# Reading an Antibody Interface, One Change at a Time

The target is an Hsp20/alpha crystallin family protein from Chloroflexota: MIRSTRTHRPPTDVIELADKILVLVEIAGMQTEDLNISLHEKRLTISGRRKKPEHHQAAYHQLEIGFGDFKVELDLPWTIEKDDVTATYEAGLLAVELPRKTSRTIPIVDVSGDA

The starting binder is an antibody Fv, each chain numbered sequentially: VH: EVQLVESGGGLVQPGGSLRLSCAASGFTGRVQEYHWVRQAPGKGLEWVAYILSYGNYIYYADSVKGRFTISADTSKNTAYLQMNSLRAEDTAVYYCARHNLGSLGSGLGLPYWGQGTLVTVSS VL: DIQMTQSPSSLSASVGDRVTITCRASQSIDYYLAWYQQKPGKAPKLLIYSDDKLASGVPSRFSGSRSGTDFTLTISSLQPEDFATYYCQQVGLDYLWTFGQGTKVEIK

Co-folded model of the target and the binder:
């Protein structure tokens, strides 16, 4: 029996836009429940497991689809609150939107004298 | 190797129309993006338009809104700039440019430029 | 609306001089700034991206820096091939891409 433990990295586009980072992962044959998106400090991790279909009495002529565990890891240029992240999955394309954090100083409320 | 080639420039009368093309080759990735940047003779650079082939990211400089339309045909790796109601001040060399989409942290810099195509709007 | 004011509009310098070009944003911005070099009849060439990072193949005599709304391109020792026009460029959250007016660096 041949064992495979490979973790696949699906085709991934990372697009820096004016107001966000857009991460597009080409990963067909998933349900949203099988996709995991986690954010720890500046590390974005997209992972999941694509199950191999069972085909009894099949003859295989070309096998190129990567099944099993997959992972995409990205280091972000800023910290993002997870409530600001949006993700959609449609037609085999996972789209993760990560807002560009402004470095503009938030108006300072004087908390020392009145708080 | 990576290349951008503009075409379609020429002489046109005011009020006329012209369509520019930008043929891209050697780029990878599913999503394509294009800028048009123009430069009037003896003048500085002016950004004109932007398109991303994913979503509805299409933007124009105020100077061209309503007259110019950017589009892309991803199957042909080609962007277009349809220029209508042309004015003398639209006379410029028009450049096509692209970001490096495969590199996070590129800071929206434009490392890839074409050679430019000249548009002259004159009676 | 963010405007980029580039100064000086032109300068004369000799080979070996230290040259400094400034772009000032009209308001505080959170965007990265890029610098370009352009020679007559040629397309612009990216020099600096993300405020201070050298583009591939650009000599280390070029450097960029940021202090608040002021952005600076420095050429530490001007070379004959550096006589050109230099532009800064940034983008706003409303997707308005803005170039500075340019700085022409001429041989003295």
């Amino acid at each position: 029996m041949i064992r495979s433990t490979r973790t696949h990295r699906p085709p991934t586009d990372v697009i820096e836009l004016a107001d966000k980072i857009l991460v597009l992962v080409e990963i067909a044959g998933m349900q949203t429940e099988d996709l995991n998106i986690s954010l720890h400090e500046k590390r974005l991790t997209i992972s999941g497991r694509r199950k191999k279909p069972e085909h009894h009495q099949a003859a295989y002529h070309q096998l190129e689809i990567g099944f099993g565990d997959f992972k995409v890891e990205l280091d972000l240029p800023w910290t993002i609150e997870k409530d600001d992240v949006t993700a959609t999955y449609e037609a085999g394309l996972l789209a993760v939107e990560l807002p560009r954090k402004t470095s503009r100083t938030i108006p300072i409320v004087d908390v020392s004298g009145d708080a | 190797e990576v290349q951008l080639v503009e075409s379609g420039g020429g002489l046109v009368q005011p009020g006329g129309s012209l369509r520019l093309s930008c043929a891209a080759s050697g780029f990878t990735g599913r999503v394509q993006e294009y800028h048009w940047v123009r430069q009037a003779p003896g003048k500085g650079l002016e950004w004109v338009a932007y398109i991303l082939s994913y979503g509805n990211y299409i933007y124009y400089a105020d100077s061209v809104k309503g007259r110019f339309t950017i589009s892309a045909d991803t199957s042909k790796n080609t962007a277009y700039l349809q220029m209508n109601s042309l004015r003398a001040e639209d006379t410029a060399v028009y450049y096509c440019a692209r970001h490096n989409l495969g590199s996070l942290g590129s800071g929206l810099g434009l490392p890839y430029w074409g050679q430019g195509t000249l548009v002259t709007v004159s009676s | 609306d963010i405007q980029m004011t580039q100064s000086p509009s032109s300068l004369s310098a000799s080979v070996g001089d230290r040259v400094t070009i400034t772009c000032r944003a009209s308001q505080s911005i959170d965007y990265y700034l890029a610098w370009y070099q352009q020679k007559p009849g040629k397309a612009p060439k990216l020099l600096i991206y993300s405020d201070d990072k050298l583009a591939s193949g650009v000599p280390s005599r070029f450097s960029g820096s940021r202090s608040g709304t002021d952005f600076t391109l420095t050429i530490s020792s001007l070379q004959p091939e550096d006589f050109a026009t230099y532009y800064c460029q940034q983008v706003g959250l409303d997707y308005l891409w803005t170039f500075g007016q340019g700085t022409k660096v001429e041989i003295k």

Every structure and every outcome below is a model's computed opinion of the interface; nothing here was measured in a laboratory.

## CDR-H1 and CDR-L2

What happens when heavy-chain G29, in CDR-H1, becomes arginine (G29R), while light-chain D51, in CDR-L2, becomes alanine (D51A)? One change adds a long positive side chain; the other removes a negative one.

Prediction: the pair is a better predicted binder than the starting design, and both changes are carried forward. G29 only grazes the target's D13, whereas R29 lies against P11 and D13 and forms a salt bridge with D13. The binder also shifts: heavy-chain R30 gives up its salt bridge with E26, but its backbone now hydrogen-bonds to E26 and its side chain to the backbone of A91. Position 51 has no steady target contact before or after. Opposite charges meeting at D13 probably help, though this round cannot divide the credit.

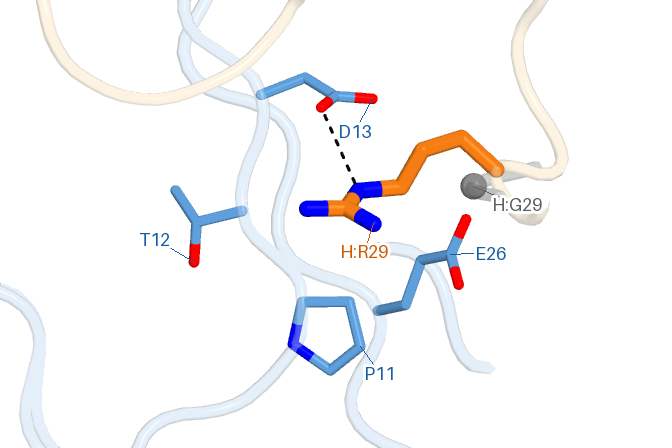
Heavy-chain G29R near the target's P11, T12, D13 and E26, with the old side chain in gray, the new one in orange and target residues in blue. The close-ups each come from a single predicted structure, whose polar contacts are dashed; the text counts only contacts that most of the models share.

## CDR-H3, CDR-L3 and CDR-H1 again

Can heavy-chain G102, in CDR-H3, take a branched, greasy side chain? The change is G102V.

Prediction: G102V scores far below the reference, which stays as it is. The glycine makes only glancing contact with the target's T12, D13 and V14. The valine reaches D13 and I15 more firmly, yet the pose moves and other contacts go: R29 against D13, L52 against I15, and a hydrogen bond from Y54 to E97. The added bulk may cost more in its surroundings than it earns directly.

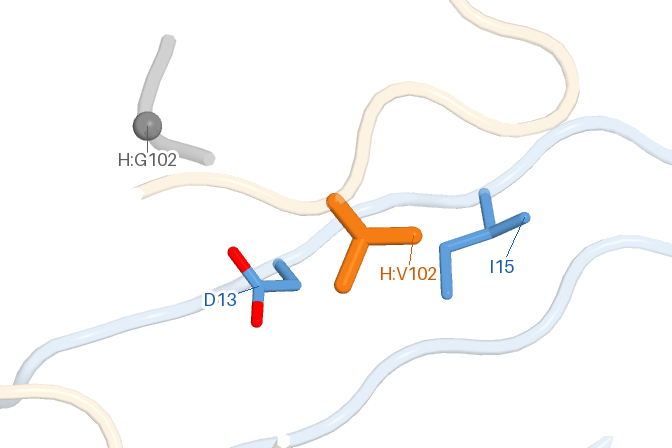
Heavy-chain G102V beside the target's D13 and I15.

Does one extra carbon matter at light-chain D94, in CDR-L3? D94E lengthens the side chain and keeps its negative charge.

Prediction: the change is predicted to be neutral, and the reference is kept. D94 has no steady contact with the target, and E94 manages only a light touch on A18. Heavy-chain L104 loses its contact with L76. With charge preserved and so little contact at stake, a small effect is unsurprising.

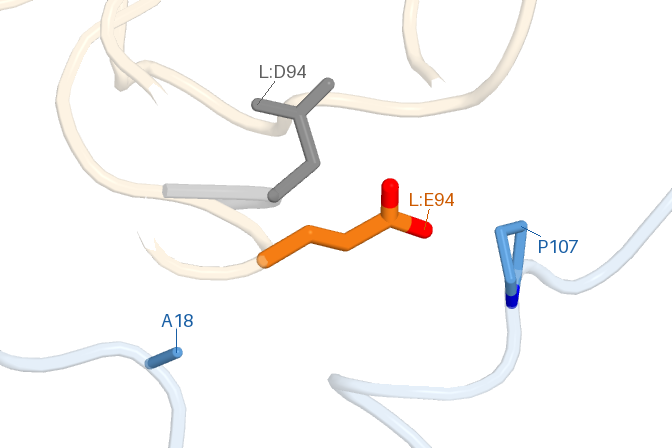
Light-chain D94E, with the target's A18 and P107.

What if heavy-chain R29 goes back to glycine, leaving light-chain A51 in place? This is R29G.

Prediction: R29G is a far poorer predicted binder than the reference, so R29 stays. The contacts with the target's P11 and D13 disappear, including the salt bridge, and Y54 loses its hydrogen bond to E97. R30 regains a salt bridge with E26 but loses its backbone hydrogen bond there. This round isolates position 29: with A51 unchanged, the arginine matters greatly, plausibly because its positive charge answers D13.

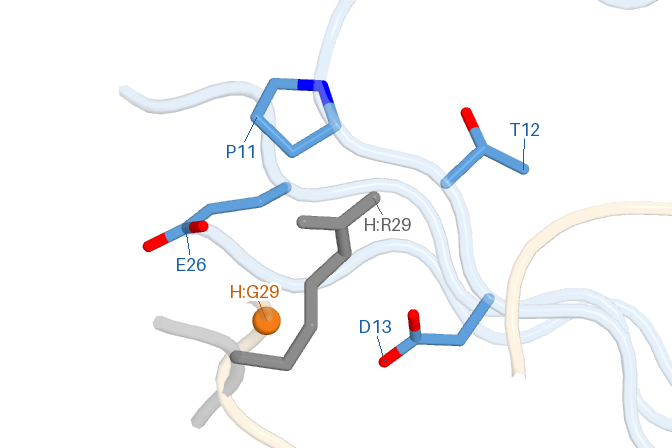
Heavy-chain R29G, with the target's P11, T12, D13 and E26.

## CDR-H3 and CDR-H2

Heavy-chain L108 sits late in CDR-H3. How does the interface respond when this greasy residue becomes a negatively charged one, L108D?

Prediction: L108D is predicted to be deleterious, and the reference does not change. L108 rests against the target's E16; D108 has no steady contact with the target. V31 picks up a contact with L93, which does not make up the difference. An acidic side chain is likely a poor neighbor for the equally acidic E16.

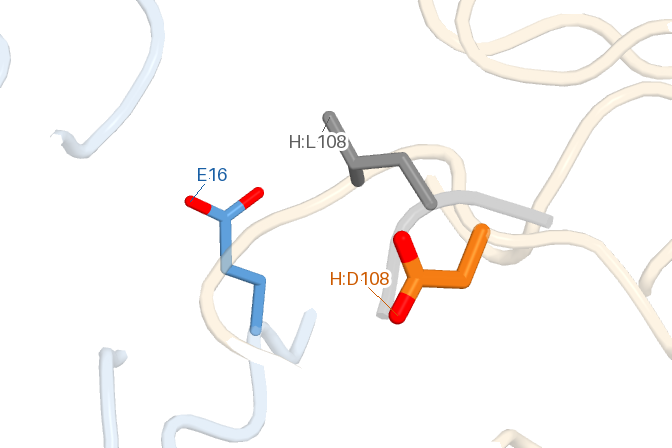
Heavy-chain L108D near the target's E16.

Next, two heavy-chain changes arrive together: N56F in CDR-H2 and L101N in CDR-H3. One adds a large aromatic ring, the other swaps a greasy side chain for a polar one. Do they work as a pair?

Prediction: together they score far below the reference, and neither is kept. N56 has no steady contact to lose, while L101 lies against the target's D13 and I15. The model cannot settle on a trustworthy placement for the double variant, so its new contacts cannot be read. Losing greasy surface beside I15 may contribute, but the two effects remain tangled.

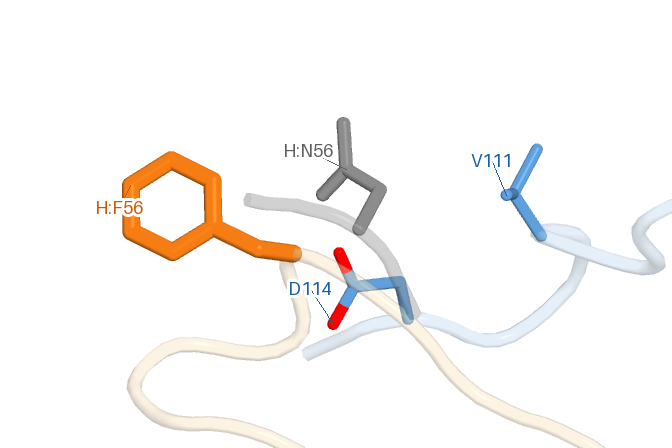
Heavy-chain N56F laid onto the earlier design's pose, with the target's V111 and D114.

Would a small hydroxyl group suit heavy-chain position 107, in CDR-H3? G107S replaces glycine with serine.

Prediction: G107S scores above the reference and becomes part of it. G107 makes no steady contact with the target in the reference; S107 lightly touches V14 and E16. A small polar side chain plausibly suits the edge of a charged residue, though such slight contacts do not fully explain the gain.

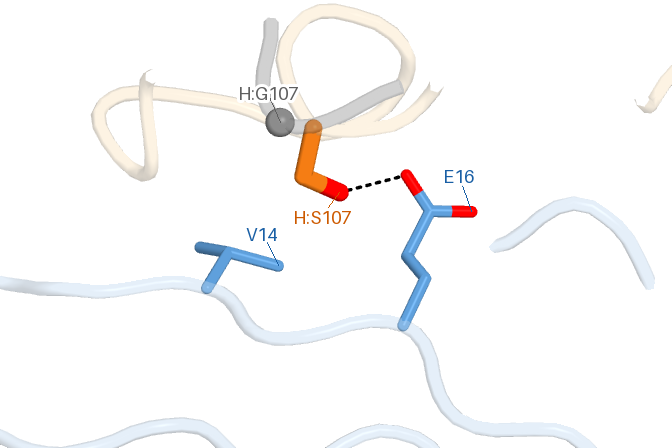
Heavy-chain G107S near the target's V14 and E16.

## CDR-L2, CDR-H1 and CDR-H2

Light-chain A55 lies in CDR-L2. Does a longer, polar side chain, A55Q, find anything to do there?

Prediction: the result is about level with the reference, which is retained. Neither A55 nor Q55 has a steady contact with the target. The one listed loss is elsewhere, where heavy-chain L104 no longer meets L76. A change this remote from the target would be expected to matter little.

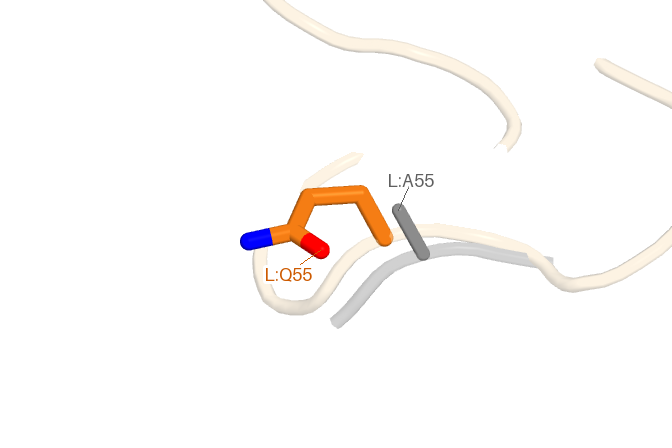
Light-chain A55Q, with no target residue close enough to be drawn.

Now take heavy-chain R30, in CDR-H1. Can a flat aromatic ring replace a long, charged side chain, as in R30F?

Prediction: R30F is a far poorer predicted binder, so R30 stays. The arginine lies against the target's E26, its backbone hydrogen-bonds to E26, and its side chain hydrogen-bonds to the backbone of A91. F30 leaves all of that for greasy contact with L93, and neighboring R29 loses its contact with P11. Phenylalanine has no charge to offer E26, which probably accounts for part of the drop.

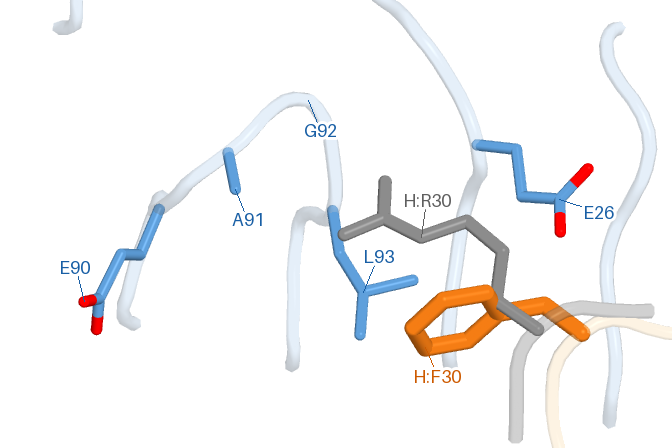
Heavy-chain R30F, with the target's E26, E90, A91, G92 and L93.

Is heavy-chain L52, in CDR-H2, better greasy or polar? L52N tests an asparagine of roughly similar size.

Prediction: L52N is predicted to be strongly deleterious, and the leucine remains. In the reference, L52 rests against the target's I15. The variant gets no placement reliable enough to show what N52 touches. The likely problem is a polar side chain where a greasy one met a greasy partner.

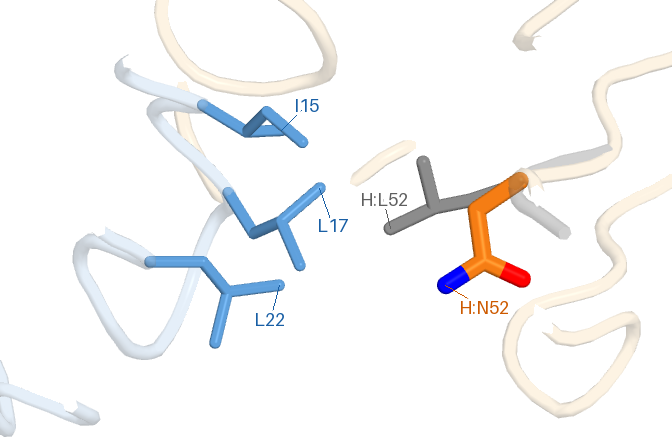
Heavy-chain L52N laid onto the earlier design's pose, with the target's I15, L17 and L22.

## CDR-L3

Back at light-chain D94, what if the charge is reversed rather than preserved? The change is D94K.

Prediction: D94K scores below the reference and is not adopted. D94 brushes the target's A18; K94 has no steady target contact. Losses also appear nearby: heavy-chain Y50 leaves L17, heavy-chain L104 leaves L76, and light-chain Y32 drops its hydrogen bond to R100. Since D94E keeps the negative charge and is neutral, the reversal of charge is the likelier culprit, though the contacts do not prove it.

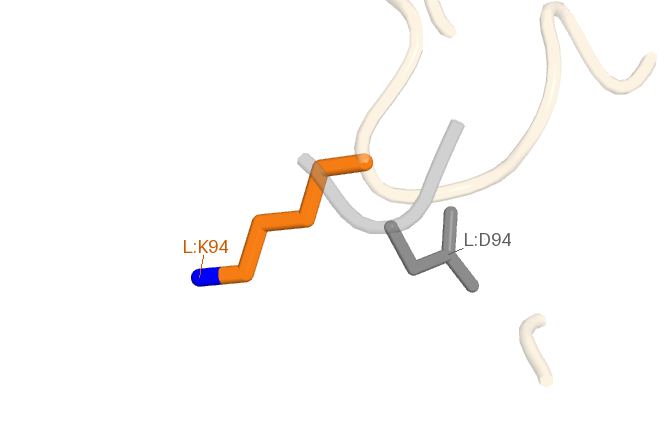
Light-chain D94K, with no target residue close enough to be drawn.

One position earlier in the same loop is light-chain L93. Does a lysine fare any differently here, in L93K?

Prediction: L93K is a better predicted binder than the reference and is carried forward. L93 only brushes the target's A18. K93 sits near R100, a like charge that should not itself be attractive. The visible gains belong to neighbors: light-chain D30 forms a salt bridge with R100, while Y32 settles against E16 and its side chain hydrogen-bonds to the backbone of L17. Heavy-chain Y50 loses its contact with L17. Those neighboring gains may explain the improvement; the lysine's own contacts do not.

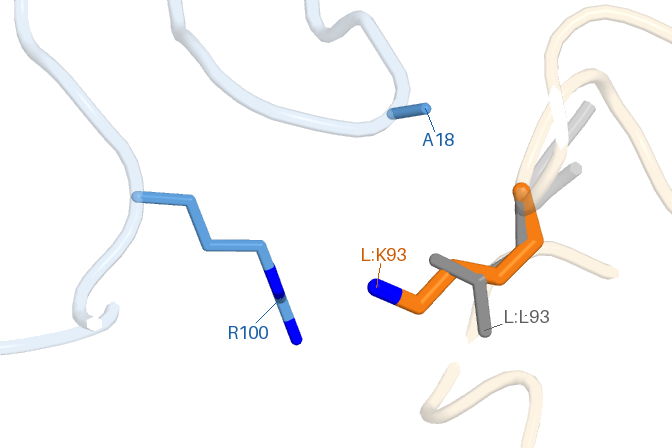
Light-chain L93K, with the target's A18 and R100.

## CDR-H3 and CDR-H1 together

Two heavy-chain changes come as a pair: R30K in CDR-H1, which keeps the positive charge, and L104H in CDR-H3, which trades a greasy side chain for a more polar ring. Does the interface hold?

Prediction: the pair scores far below the reference, and both changes are dropped. K30 keeps the backbone hydrogen bond to the target's E26 and the contact with it, but loses the side-chain hydrogen bond to A91's backbone. H104 loses every steady contact L104 had, with V14, E16 and L76. Nearby, L101's backbone pairing with V14 and G105's backbone hydrogen bond to E16 also go. Lost greasy contact at 104 may weigh heavily, but the pair cannot be separated.

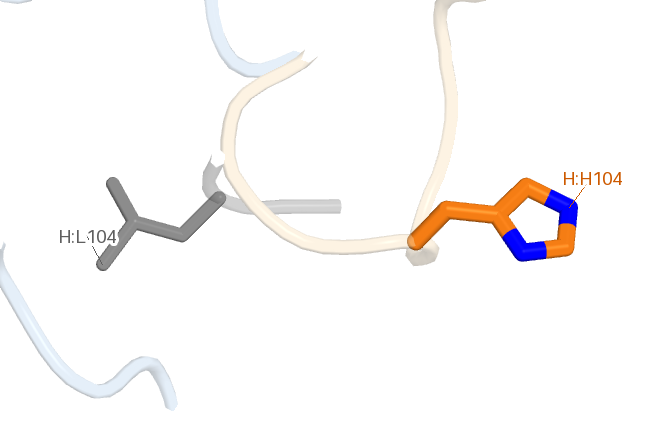
Heavy-chain L104H, with no target residue close enough to be drawn.

If phenylalanine does not suit heavy-chain position 30, might the larger tryptophan, R30W?

Prediction: it, too, is a poorer predicted binder, though the drop is plain rather than large. W30 keeps the backbone hydrogen bond to the target's E26, stays against that residue and adds contact with L93. It loses the side-chain hydrogen bond to A91's backbone, and R29 loses both P11 and its salt bridge with D13. As with phenylalanine, the missing positive charge is a reasonable suspect. The reference keeps R30.

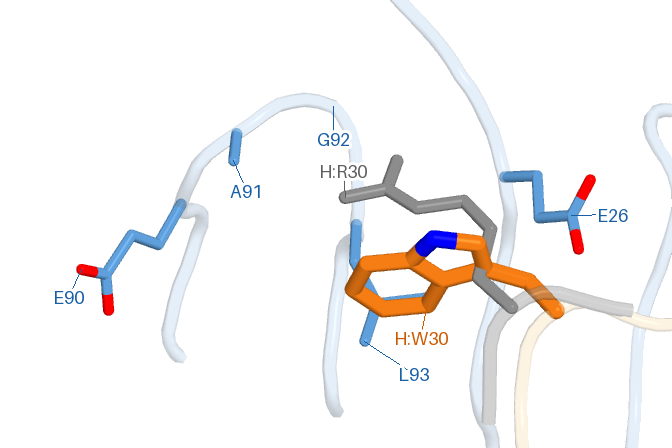
Heavy-chain R30W, with the target's E26, E90, A91, G92 and L93.

## CDR-L1 and CDR-H2

Light-chain Y32, in CDR-L1, is large and aromatic. How much is lost when it shrinks to serine, Y32S?

Prediction: the change is predicted to be neutral, and the reference keeps its tyrosine. Y32 lies against the target's E16 and L17 and hydrogen-bonds through its side chain to L17's backbone; S32 has no steady contact. Light-chain D30 also loses its salt bridge with R100. Heavy-chain S107 gains a hydrogen bond to E16, which may offset some of this.

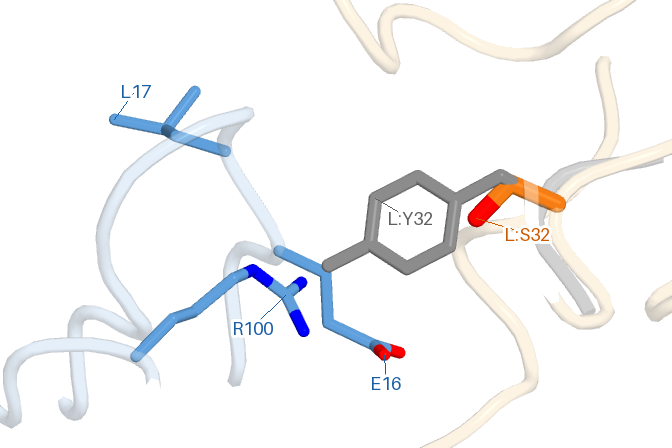
Light-chain Y32S, with the target's E16, L17 and R100.

Heavy-chain L52 comes up once more. Proline is also nonpolar, but rigid: does L52P serve?

Prediction: L52P scores far below the reference, so L52 holds its place. Its contact with the target's I15 is what stands to be lost, but the model again offers no dependable placement for the variant. Proline's smaller, stiffer side chain may be a poor substitute for leucine, even without a change in polarity.

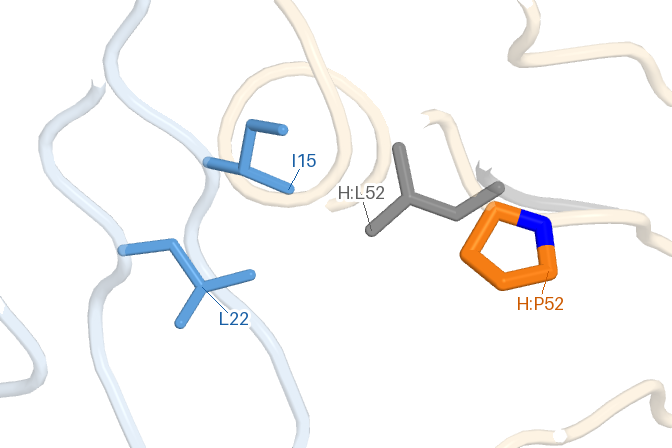
Heavy-chain L52P laid onto the earlier design's pose, with the target's I15 and L22.

And if light-chain Y32 becomes leucine, Y32L, keeping some bulk but losing the hydroxyl?

Prediction: Y32L is a far poorer predicted binder, and the reference stands. L32 only skims the target's R100. The tyrosine's contacts go, as does D30's salt bridge with R100, but serine loses those too at little predicted cost. What differs here is that heavy-chain L101 loses its backbone pairing with V14, and that a greasy side chain now sits near charged R100. Either could contribute.

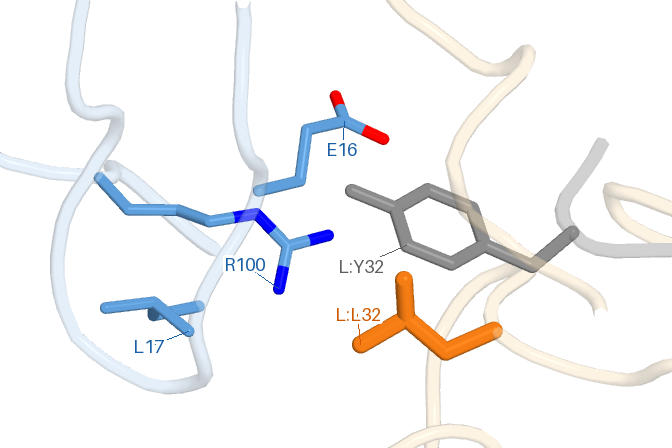
Light-chain Y32L, with the target's E16, L17 and R100.

## The final design

The best design overall is the reference after L93K. It carries heavy-chain G29R and G107S with light-chain D51A and L93K, and is predicted to be a far better binder than the start: VH: EVQLVESGGGLVQPGGSLRLSCAASGFTRRVQEYHWVRQAPGKGLEWVAYILSYGNYIYYADSVKGRFTISADTSKNTAYLQMNSLRAEDTAVYYCARHNLGSLGSSLGLPYWGQGTLVTVSS VL: DIQMTQSPSSLSASVGDRVTITCRASQSIDYYLAWYQQKPGKAPKLLIYSADKLASGVPSRFSGSRSGTDFTLTISSLQPEDFATYYCQQVGKDYLWTFGQGTKVEIK

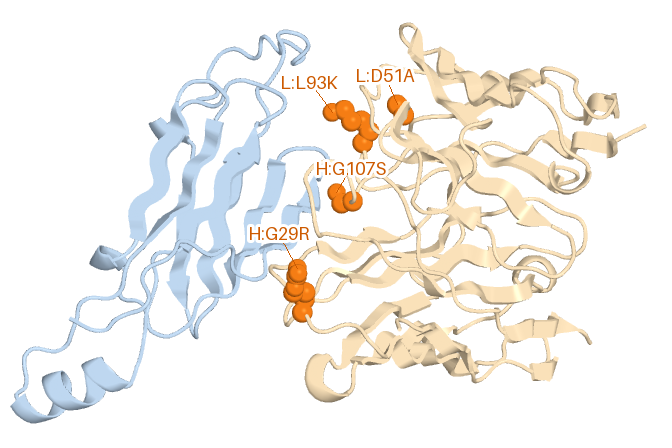
The whole final complex, with the target in pale blue, the binder in pale orange and the side chains that differ from the start as orange spheres.

## What this target wants from a binder

The predictions favor a heavy-chain-led interface with positive charge in CDR-H1. Arginine at 29 answers the target's D13, and arginine at 30 serves E26 and A91's backbone; aromatic replacements at 30 fare worse, while lysine there was tried only alongside L104H.

In CDR-H2, leucine at 52 is favored against I15, with asparagine and proline both predicted to be much worse. Y54 and Y57 also make extensive modelled contacts, but were never varied.

CDR-H3 favors glycine at 102 over valine, serine at 107 beside E16, and leucine rather than aspartate at 108. Leucines at 101 and 104 offer greasy contact, but their replacements were tested only in pairs, so their individual worth is unsettled.

On the light chain, lysine is favored at 93 but not at 94, where a negative residue is the safer choice. Position 32 accepts tyrosine or serine, not leucine. In CDR-L2, A55Q changes little, and the separate effect of D51A is unknown.

The predictions therefore advise matching the target's acidic residues with positive charge, keeping greasy side chains against I15, and avoiding added acid near E16 or added bulk at heavy-chain 102.